# Side-chain replacements in a minibinder against D-inositol 3-phosphate glycosyltransferase

The target is D-inositol 3-phosphate glycosyltransferase from Actinomycetes, or possibly one domain of it. The site is a surface of loops and helices bearing aromatic, polar and charged side chains.

Target sequence: MKLTYLIYNAFGVGGTVRTVFNQANAMAERGHDVEIASMLRYHEEPPFDLDPRVTMTALVDNRSGSYVDWDRYDGPEDTSWHERFPAGVSKNADSRRRISAMIRFLRGLDDRIVIGTRPTINLIVAEYADPSLVRVVQEHAGLSTHKGEWRTAIDAAYIKMDALVCLTEADRAAYAEAFPEVRVERIPNALHSLDVPRSDLSRKQVVSAGRLDGNKGVDKLIAAFGQVVEAHPDWTLRIHGDGPELDALRKAVRTRHLYNHVFLMGSTRKLDEQLAKGSIFAMSSKSEGFGMVLLEAMNCGLPVVSFNCPVGPRELVTDGVDGLLVPELDVDALAQGLIRLIEDEELRRGFSRAALQKAAEYGPDIVTKTWEQLYEDLSSAK

The binder has 63 residues and faces the site with two helices and a terminal loop.

Starting binder sequence: SLVKEAIDEMEELYSEAGPNAVDDISEVAEEFISELEKRDPEKAEELKRKVKEFFKKYLPDYM

This is the structural model for those sequences.
Amino acid sequence: MKLTYLIYNAFGVGGTVRTVFNQANAMAERGHDVEIASMLRYHEEPPFDLDPRVTMTALVDNRSGSYVDWDRYDGPEDTSWHERFPAGVSKNADSRRRISAMIRFLRGLDDRIVIGTRPTINLIVAEYADPSLVRVVQEHAGLSTHKGEWRTAIDAAYIKMDALVCLTEADRAAYAEAFPEVRVERIPNALHSLDVPRSDLSRKQVVSAGRLDGNKGVDKLIAAFGQVVEAHPDWTLRIHGDGPELDALRKAVRTRHLYNHVFLMGSTRKLDEQLAKGSIFAMSSKSEGFGMVLLEAMNCGLPVVSFNCPVGPRELVTDGVDGLLVPELDVDALAQGLIRLIEDEELRRGFSRAALQKAAEYGPDIVTKTWEQLYEDLSSAK
Amino acid sequence: SLVKEAIDEMEELYSEAGPNAVDDISEVAEEFISELEKRDPEKAEELKRKVKEFFKKYLPDYM
């Protein structure tokens, strides 16, 4: 099959970029003809490894810092489309130029599957891609995040698409209700590999990982661990990551007298190795779109204790089976969940086995076959 | 400029999905800052200030 993934900036770092590269590489490895079209380029190389069989096309190339020559798709802005899109879509000439380049690119495509990876791109595909093409939405956001003019535009555009793909069952159900005549599928993000170090659960260590911002709620995890230490002073907490809250979190550790129990480890390039040293994974986020770190921890054999926040923990954790879901933002409940797993080794080991089984459902081969089957079904129906 | 492109991309991401785009917004900001640190450190500092202002205005919970 011929596949074209449309991405805003394939030369940037991000979860969407990593996901698309993993999907593109996996499809190329299965013998498909795979292209990534990036609206932007300002680096010599993409940040993630790309299979040499995957074609990379940049639509607007900013590496020189000035536009002295136009390429095949880059050129003067065409404003004829401007009235068809939300007012916030193209605030300036550079944004309008990028959208115009994507429109020119789409008009040259034939006999393939086109995958849009964000709402702006999906609107462009719905309006300007040839209806004979297979047109797929890859949504990374829940339907309720799309509001006002954006929701109106999405409602009009997504009805034209051949499929909508969501990360969670909750999102699939919401999109299916809103778009009853469109094929709506749940295809989760895949783990990079199932072949990772696994914990033997021997260390008295709780692990957490993520960006250190207000949404990750690491201050609440530190507060909860203060209660854990009172009951179990032989346990430690290791927190991997960096971010704007680092200094405030260091202060919280000092103020609570936890500097011998709670360690802010900084960023790591070997998260799987660090996770495998732990015995329990903790997550204190206010919200998670999917929560890949939960799966990564489960793949290392860690039972999970997490706030039951929208949406990812509710999708990935089966409460009382592979982890504990505790009430959102409830520090006392988080502490009690951790203490429960600390005090009951048989429960912890049972959850560890179930977590490994859960992680296996998100293996790269299973998820890739699901995408391949969808693309085969859609191609046959056209 | 790269400063203008970074802020415009962040604003588009926010207009599409609001706070649910925070991970993408953060990664865009970090990528443009890293690139500007190589090309023009003064512009990198300008972008860092504008990113902080953006988060204070639109994403205060994520600071």
């Amino acid at each position: 099959m011929k596949l074209t993934y449309l991405i805003y900036n394939a030369f940037g770092v991000g979860g969407t970029v990593r996901t698309v590269f993993n999907q593109a590489n996996a499809m190329a490895e299965r013998g498909h003809d795979v292209e990534i079209a990036s609206m932007l380029r300002y680096h010599e190389e993409p940040p993630f490894d790309l299979d040499p069989r995957v074609t990379m096309t940049a639509l607007v190339d900013n590496r020189s810092g000035s536009y002295v020559d136009w390429d095949r798709y880059d050129g003067p802005e065409d404003t004829s489309w401007h009235e068809r899109f939300p007012a916030g879509v193209s605030k300036n000439a550079d944004s309008r130029r990028r959208i115009s380049a994507m429109i020119r690119f789409l008009r040259g495509l034939d006999d393939r599957i086109v995958i849009g990876t964000r709402p702006t791109i999906n609107l462009i595909v719905a309006e300007y891609a040839d209806p004979s093409l297979v047109r797929v939405v890859q949504e990374h956001a829940g339907l309720s995040t799309h509001k006002g003019e954006w929701r109106t535009a999405i409602d009009a555009a997504y009805i034209k698409m051949d499929a909508l793909v969501c990360l969670t069952e909750a999102d699939r159900a919401a999109y299916a209700e809103a778009f009853p005549e469109v094929r709506v599928e749940r295809i989760p993000n895949a783990l990079h590999s199932l072949d990772v170090p696994r914990s033997d659960l021997s260390r008295k260590q709780v692990v957490s990982a993520g960006r250190l911002d207000g949404n990750k709620g690491v201050d609440k995890l530190i507060a909860a661990f203060g209660q854990v230490v009172e009951a179990h002073p032989d346990w430690t907490l290791r927190i991997h990551g960096d971010g704007p809250e680092l200094d405030a979190l260091r202060k919280a550790v000092r103020t609570r007298h936890l500097y011998n129990h709670v360690f802010l480890m900084g960023s790591t390039r070997k998260l799987d190795e660090q996770l495998a040293k732990g015995s329990i994974f903790a997550m204190s986020s206010k919200s998670e779109g999917f929560g890949m770190v939960l799966l990564e921890a489960m793949n290392c054999g860690l039972p999970v204790v997490s706030f039951n926040c929208p949406v990812g923990p509710r999708e990935l954790v089966t409460d009382g089976v592979d982890g504990l879901l505790v009430p959102e933002l409830d520090v006392d409940a988080l502490a009690q969940g951790l203490i429960r797993l600390i005090e009951d080794e048989e429960l912890r080991r049972g959850f560890s086995r179930a977590a490994l089984q859960k992680a296996a459902e998100y293996g790269p081969d299973i998820v890739t076959k699901t995408w391949e089957q969808l693309y085969e079904d859609l191609s046959s129906a056209k | 400029s790269l400063v203008k492109e970074a802020i415009d991309e962040m604003e588009e991401l926010y207009s599409e999905a609001g706070p649910n785009a925070v991970d993408d917004i953060s990664e865009v900001a970090e990528e443009f800052i890293s690139e500007l640190e190589k090309r023009d450190p003064e512009k990198a500092e300008e972008l860092k200030r504008k990113v902080k202002e953006f988060f204070k205005k639109y994403l205060p919970d994520y600071m």

All structures and binding effects described here are computed, and none has been measured. Each variant is made from, and compared with, the best design so far, called the parent.

## 1. E12Y

Q: What does E12Y, in the binder's first helix, do to the complex?

A: It is predicted to stabilize the complex greatly, and the variant becomes the parent. Binder E12 hydrogen-bonds to target S95. Y12 instead lies against target G88, V89, T120 and W150 and hydrogen-bonds to T120. Tyrosine probably suits this spot because its ring covers nonpolar surface while its hydroxyl can still take a polar partner. Elsewhere, binder E35 meets target Y67, and binder E5 no longer sits near the like charge of target D94.

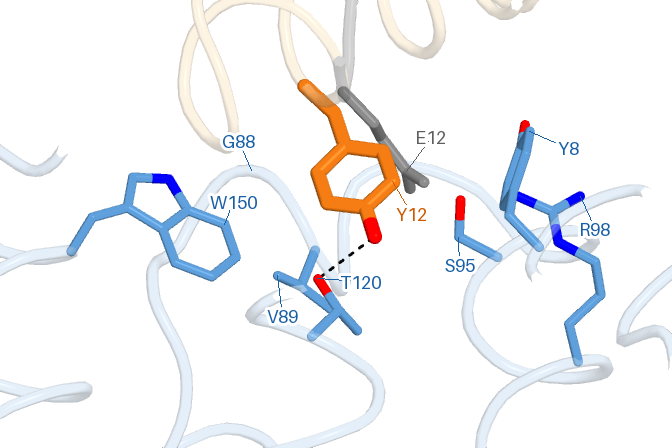
E12Y is shown with the old side chain in gray, the new one in orange, and target residues including G88, V89, S95, T120 and W150 in blue. Dashes in these pictures mark polar contacts in a single prediction; the text counts only contacts that most of the models share.

## 2. E16Y+E31F

Q: How does E16Y+E31F, which puts an aromatic ring on each helix, compare with the parent?

A: The pair is expected to hurt badly and is dropped. Binder E16 forms a salt bridge with target R118 and hydrogen-bonds to the side chain and backbone of target T120. Y16 still rests against target R118, P119 and W150 and makes a backbone hydrogen bond with H146, but the salt bridge and T120 bonds are gone. Binder F31 keeps the contact with target Y42 and adds Y67. Losing the carboxylate at position 16 is the likelier cause, although this variant does not separate the replacements.

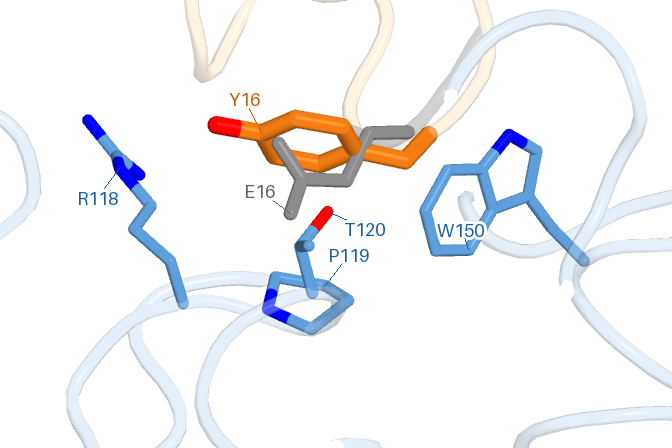
E16Y is shown with target R118, P119, T120 and W150.

## 3. D24F

Q: What follows from D24F in the second helix?

A: This replacement is predicted to destabilize the complex severely, so the parent stays. Binder D24 sits against target Y8 and pairs with the positive charge of R118. F24 gives up both for contact with target T16, and the binder shifts, with its Y12 leaving target G88 and its E27 losing a hydrogen bond to target H43. A bulky, neutral ring seems a poor substitute for a small acid beside arginine.

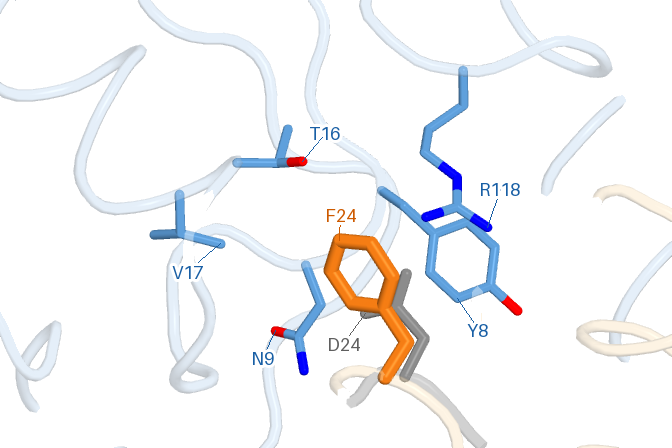
D24F is shown with target Y8, N9, T16, V17 and R118.

## 4. Y12D+D24E

Q: Y12D+D24E introduces one acid and lengthens another. How does it fare?

A: It is expected to hurt a great deal and is not kept. Binder E24 preserves the contact with target Y8 and the salt bridge to R118. Binder D12, however, only grazes target G88, N92 and S95, without the tyrosine's packing or its bond to target T120. The contacts point to position 12, though a cost from the longer acid cannot be excluded.

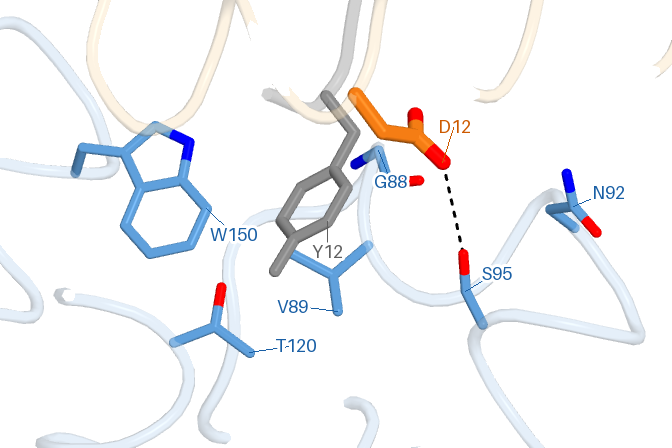
Y12D is shown with target G88, V89, N92, S95, T120 and W150.

## 5. E31R+F32S

Q: What happens when neighbors in the second helix change together in E31R+F32S?

A: Predicted stability is about the same, and the parent is retained. Binder E31 leans on target Y42, whereas R31 lies against target V13 and H43 and hydrogen-bonds to the backbones of F11, G12 and E45. Binder position 32 has little contact as either phenylalanine or serine. The binder also sits differently on the target, so the new bonds cannot be read as simple additions to the old interface.

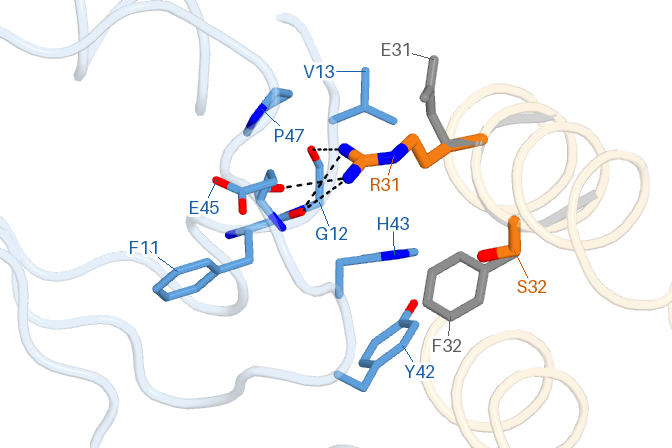
E31R+F32S is shown with the old binder laid onto the new pose, beside target residues including F11, G12, V13, Y42, H43 and E45.

## 6. E9L+R39M

Q: What is the effect of exchanging two charges for nonpolar side chains in E9L+R39M?

A: The exchange is predicted to destabilize the complex strongly and is discarded. Binder E9, in the first helix, hydrogen-bonds to target Y8 and forms a salt bridge with R98. Leucine can do neither and only brushes them. In the second helix, binder R39 scarcely reaches target Y67, and M39 has no lasting contact. Binder Y12 also slips off target G88. The lost E9 interactions are the more plausible explanation.

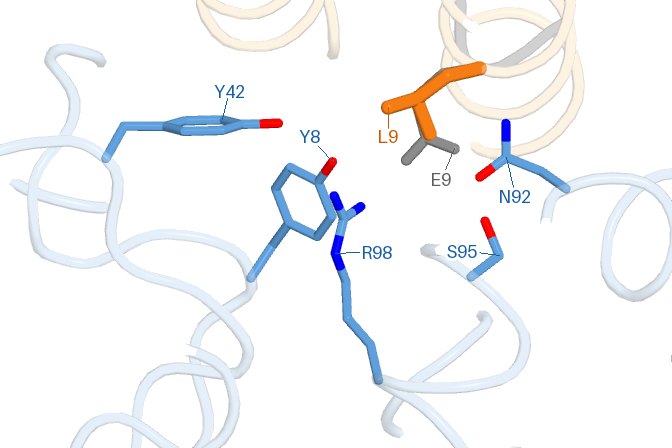
E9L is shown with target Y8, Y42, N92, S95 and R98.

## 7. E16R

Q: How does the complex respond to the charge reversal E16R?

A: The reversal is expected to hurt severely, and the parent stands. Binder R16 touches target H146 and W150 and hydrogen-bonds to H146, but the glutamate's links to target R118 and T120 disappear, and the binder adopts another pose. Arginine cannot replace a carboxylate as a hydrogen-bond acceptor, and target R118 may also repel it.

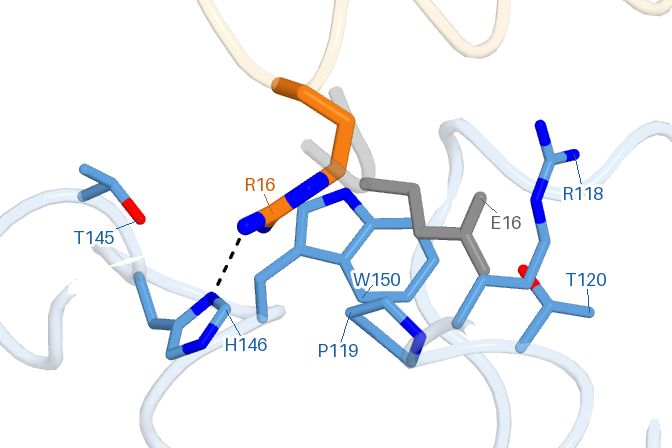
E16R is shown with target R118, P119, T120, T145, H146 and W150.

## 8. E16V

Q: What about E16V, a small nonpolar side chain at the same position?

A: Valine is also predicted to destabilize the complex greatly and is not kept. Of the glutamate's partners, binder V16 retains only target W150, and the pose changes. Aromatic, basic and aliphatic replacements all lose the R118 salt bridge and the T120 hydrogen bonds, which suggests that the missing carboxylate is their shared problem.

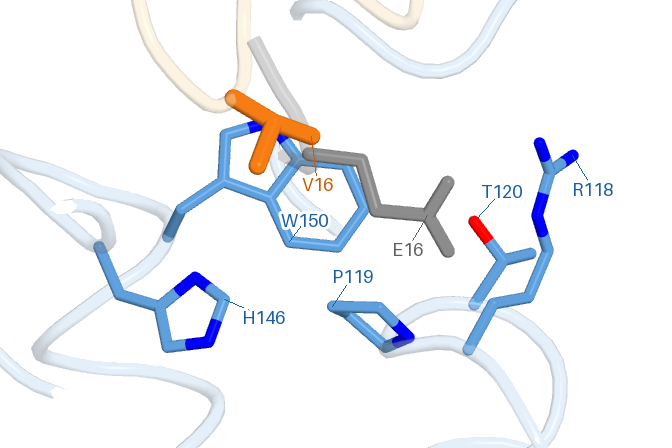
E16V is shown with target R118, P119, T120, H146 and W150.

## 9. L2M+E27Y

Q: Where does L2M+E27Y, with one replacement in each helix, stand against the parent?

A: It is expected to make little difference, so the parent remains. Binder position 2 has no persistent target contact before or after. Binder Y27 keeps the glutamate's contacts with target Y42 and H43, including the H43 hydrogen bond, and extends to N9, F11 and G12. The contacts do not explain why this wider footprint brings no predicted gain.

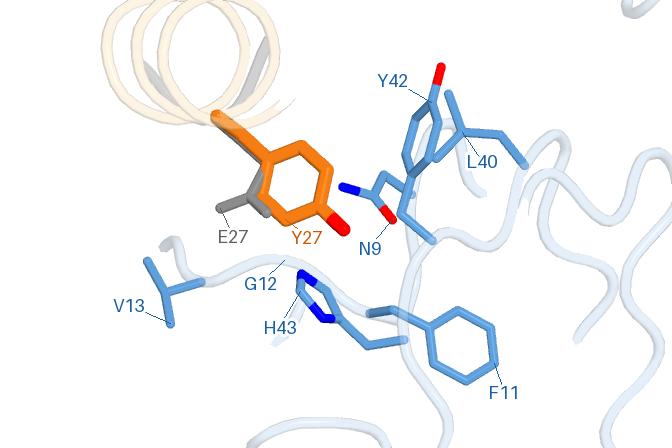
E27Y is shown with target residues including N9, F11, G12, Y42 and H43.

## 10. A21N

Q: What does A21N do near the start of the second helix?

A: It is expected to help, and it joins Y12 in the new parent. Binder A21 hardly reaches target R118, while N21 hydrogen-bonds to it. The amide probably gives this arginine another acceptor alongside the binder's acids. Next door, binder N20 gains a hydrogen bond to the backbone of target H140.

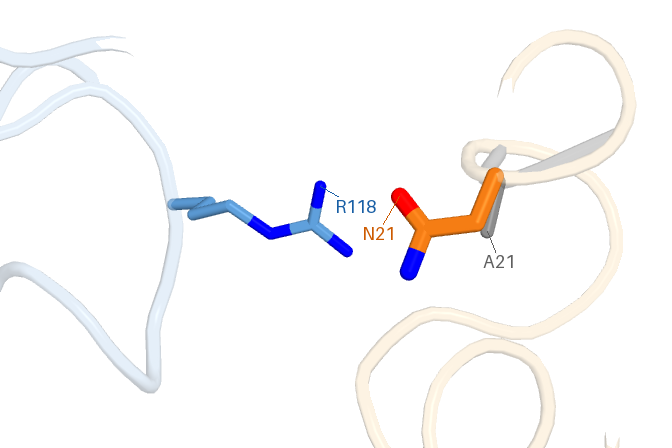
A21N is shown with target R118.

## 11. S1N

Q: How does S1N, at the binder's N terminus, affect the complex?

A: Stability is predicted to stay about level, and the replacement is not carried forward. Binder S1 only skims target D71, and N1 finds no regular partner. This end of the chain seems to contribute little with either side chain.

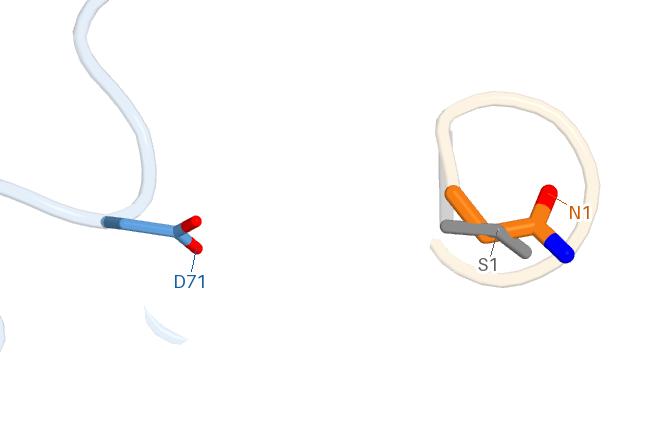
S1N is shown with target D71.

## 12. E9A

Q: What results from E9A in the first helix?

A: It is predicted to destabilize the complex, so E9 stays. In this parent, binder E9 hydrogen-bonds to target Y8 and N92 and forms a salt bridge with R98. A9 retains only a faint contact with N92. Binder D8 settles against target N92, apparently without making up the loss. This single replacement supports the earlier inference that the glutamate's polar contacts matter.

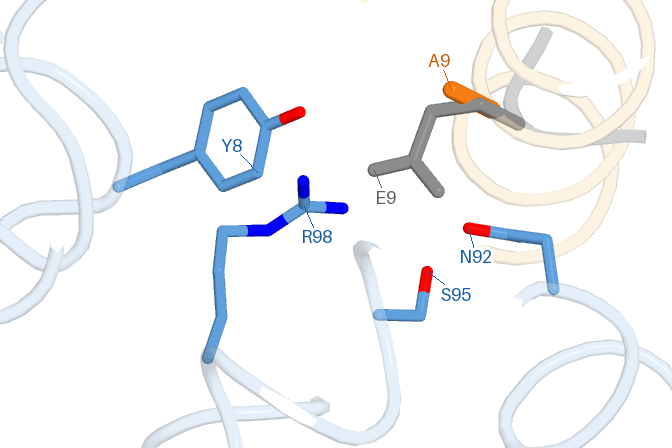
E9A is shown with target Y8, N92, S95 and R98.

## 13. Y12D+L13V

Q: How do the adjacent replacements Y12D+L13V fare?

A: Together they are expected to hurt greatly, and neither is kept. Binder D12 hydrogen-bonds to target N92 and S95 but abandons the patch that tyrosine covers. Binder L13 rests on target Y8, while the shorter V13 merely grazes R118. The pose shifts, and binder N20, D24 and E27 lose interactions with target H140, Y8 and Y42, respectively. Lost packing probably outweighs the new bonds, but each replacement's share is unknown.

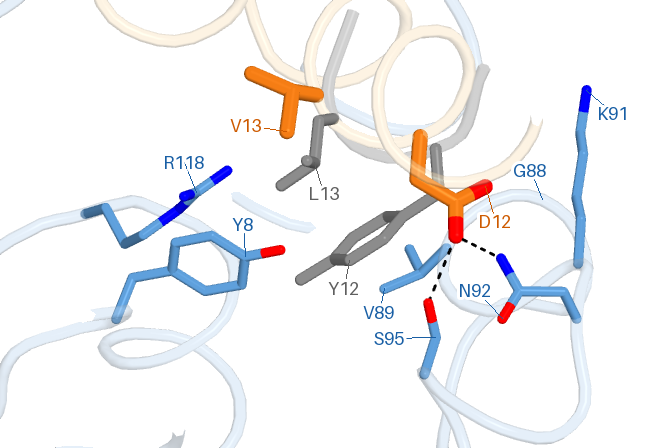
Y12D+L13V is shown with target residues including Y8, G88, V89, N92, S95 and R118.

## 14. S15A

Q: What happens when S15A removes a hydroxyl from the first helix?

A: It is expected neither to help nor to hurt appreciably, and the parent is unchanged. Binder S15 makes hydrogen bonds with target W150, one involving backbone, while A15 has only marginal contact. The bonds may be worth little because water can satisfy the same groups.

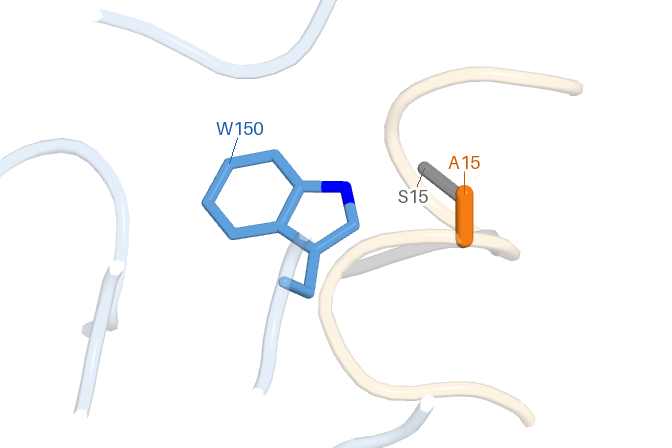
S15A is shown with target W150.

## 15. E27N+E31H

Q: What comes of replacing two second-helix glutamates in E27N+E31H?

A: The pair is predicted to stabilize the complex, and both replacements enter the parent. Binder N27 trades the glutamate's contacts with target Y42 and H43 for packing against G12 and a hydrogen bond to the V13 backbone. Binder H31 keeps target Y42, adds N62 and Y67, and hydrogen-bonds to Y67. In addition, binder D23 bonds to the backbone of target G15, and binder V28 meets target Y42. A short amide may fit the glycine-rich loop, and a ring may suit the tyrosines, but neither replacement can be credited alone.

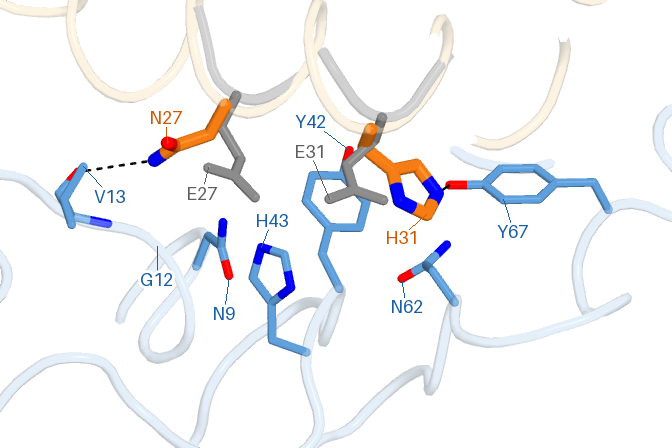
E27N+E31H is shown with target residues including G12, V13, Y42, H43, N62 and Y67.

## 16. H31F

Q: What does exchanging one ring for another in H31F do?

A: Little change in stability is predicted, so H31 stays. Binder F31 still lies against target Y42 and N62 but loses the packing and hydrogen bond with Y67, which binder R39 now touches. Either that bond is dispensable or the new contact may offset its loss.

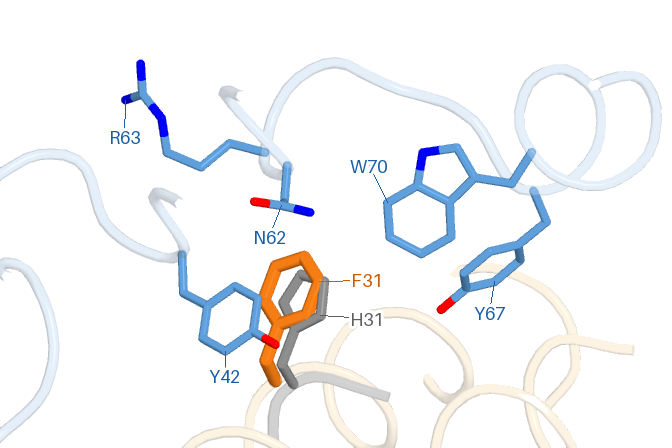
H31F is shown with target Y42, N62, R63, Y67 and W70.

## What the target wants from a binder

The best design overall is variant 15. Relative to the start it carries E12Y+A21N+E27N+E31H, a combination predicted to stabilize the complex greatly.

Final binder sequence: SLVKEAIDEMEYLYSEAGPNNVDDISNVAEHFISELEKRDPEKAEELKRKVKEFFKKYLPDYM

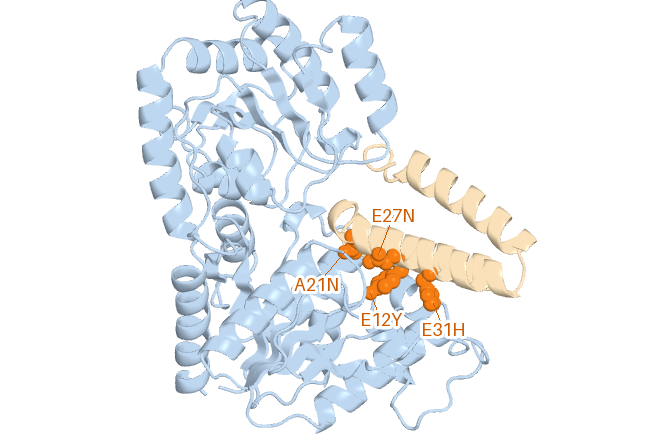
The whole final complex is shown with the target in pale blue, the binder in pale orange, and the side chains changed by E12Y+A21N+E27N+E31H as orange spheres.

On the binder's first helix, the predictions favor tyrosine at position 12, covering target G88, V89, T120 and W150, with a glutamate on either side. Binder E9 engages target Y8 and R98, and binder E16 engages target R118 and T120.

On the second helix, they favor further partners for target R118: an acid at position 24 and an asparagine at 21. Binder N27 and H31 are favored as a pair, facing the target's glycine-rich loop and its Y42 and Y67, and phenylalanine does about as well at 31. Binder positions 1 and 15 tolerate the replacements tried, as do 2 and 32 within their pairs.

The predictions argue against removing the carboxylates at binder positions 9, 16 and 24, and against an acid in place of the ring at 12. They also caution against judging a replacement by its contacts alone, since some variants gain contacts or lose hydrogen bonds with little change in predicted stability.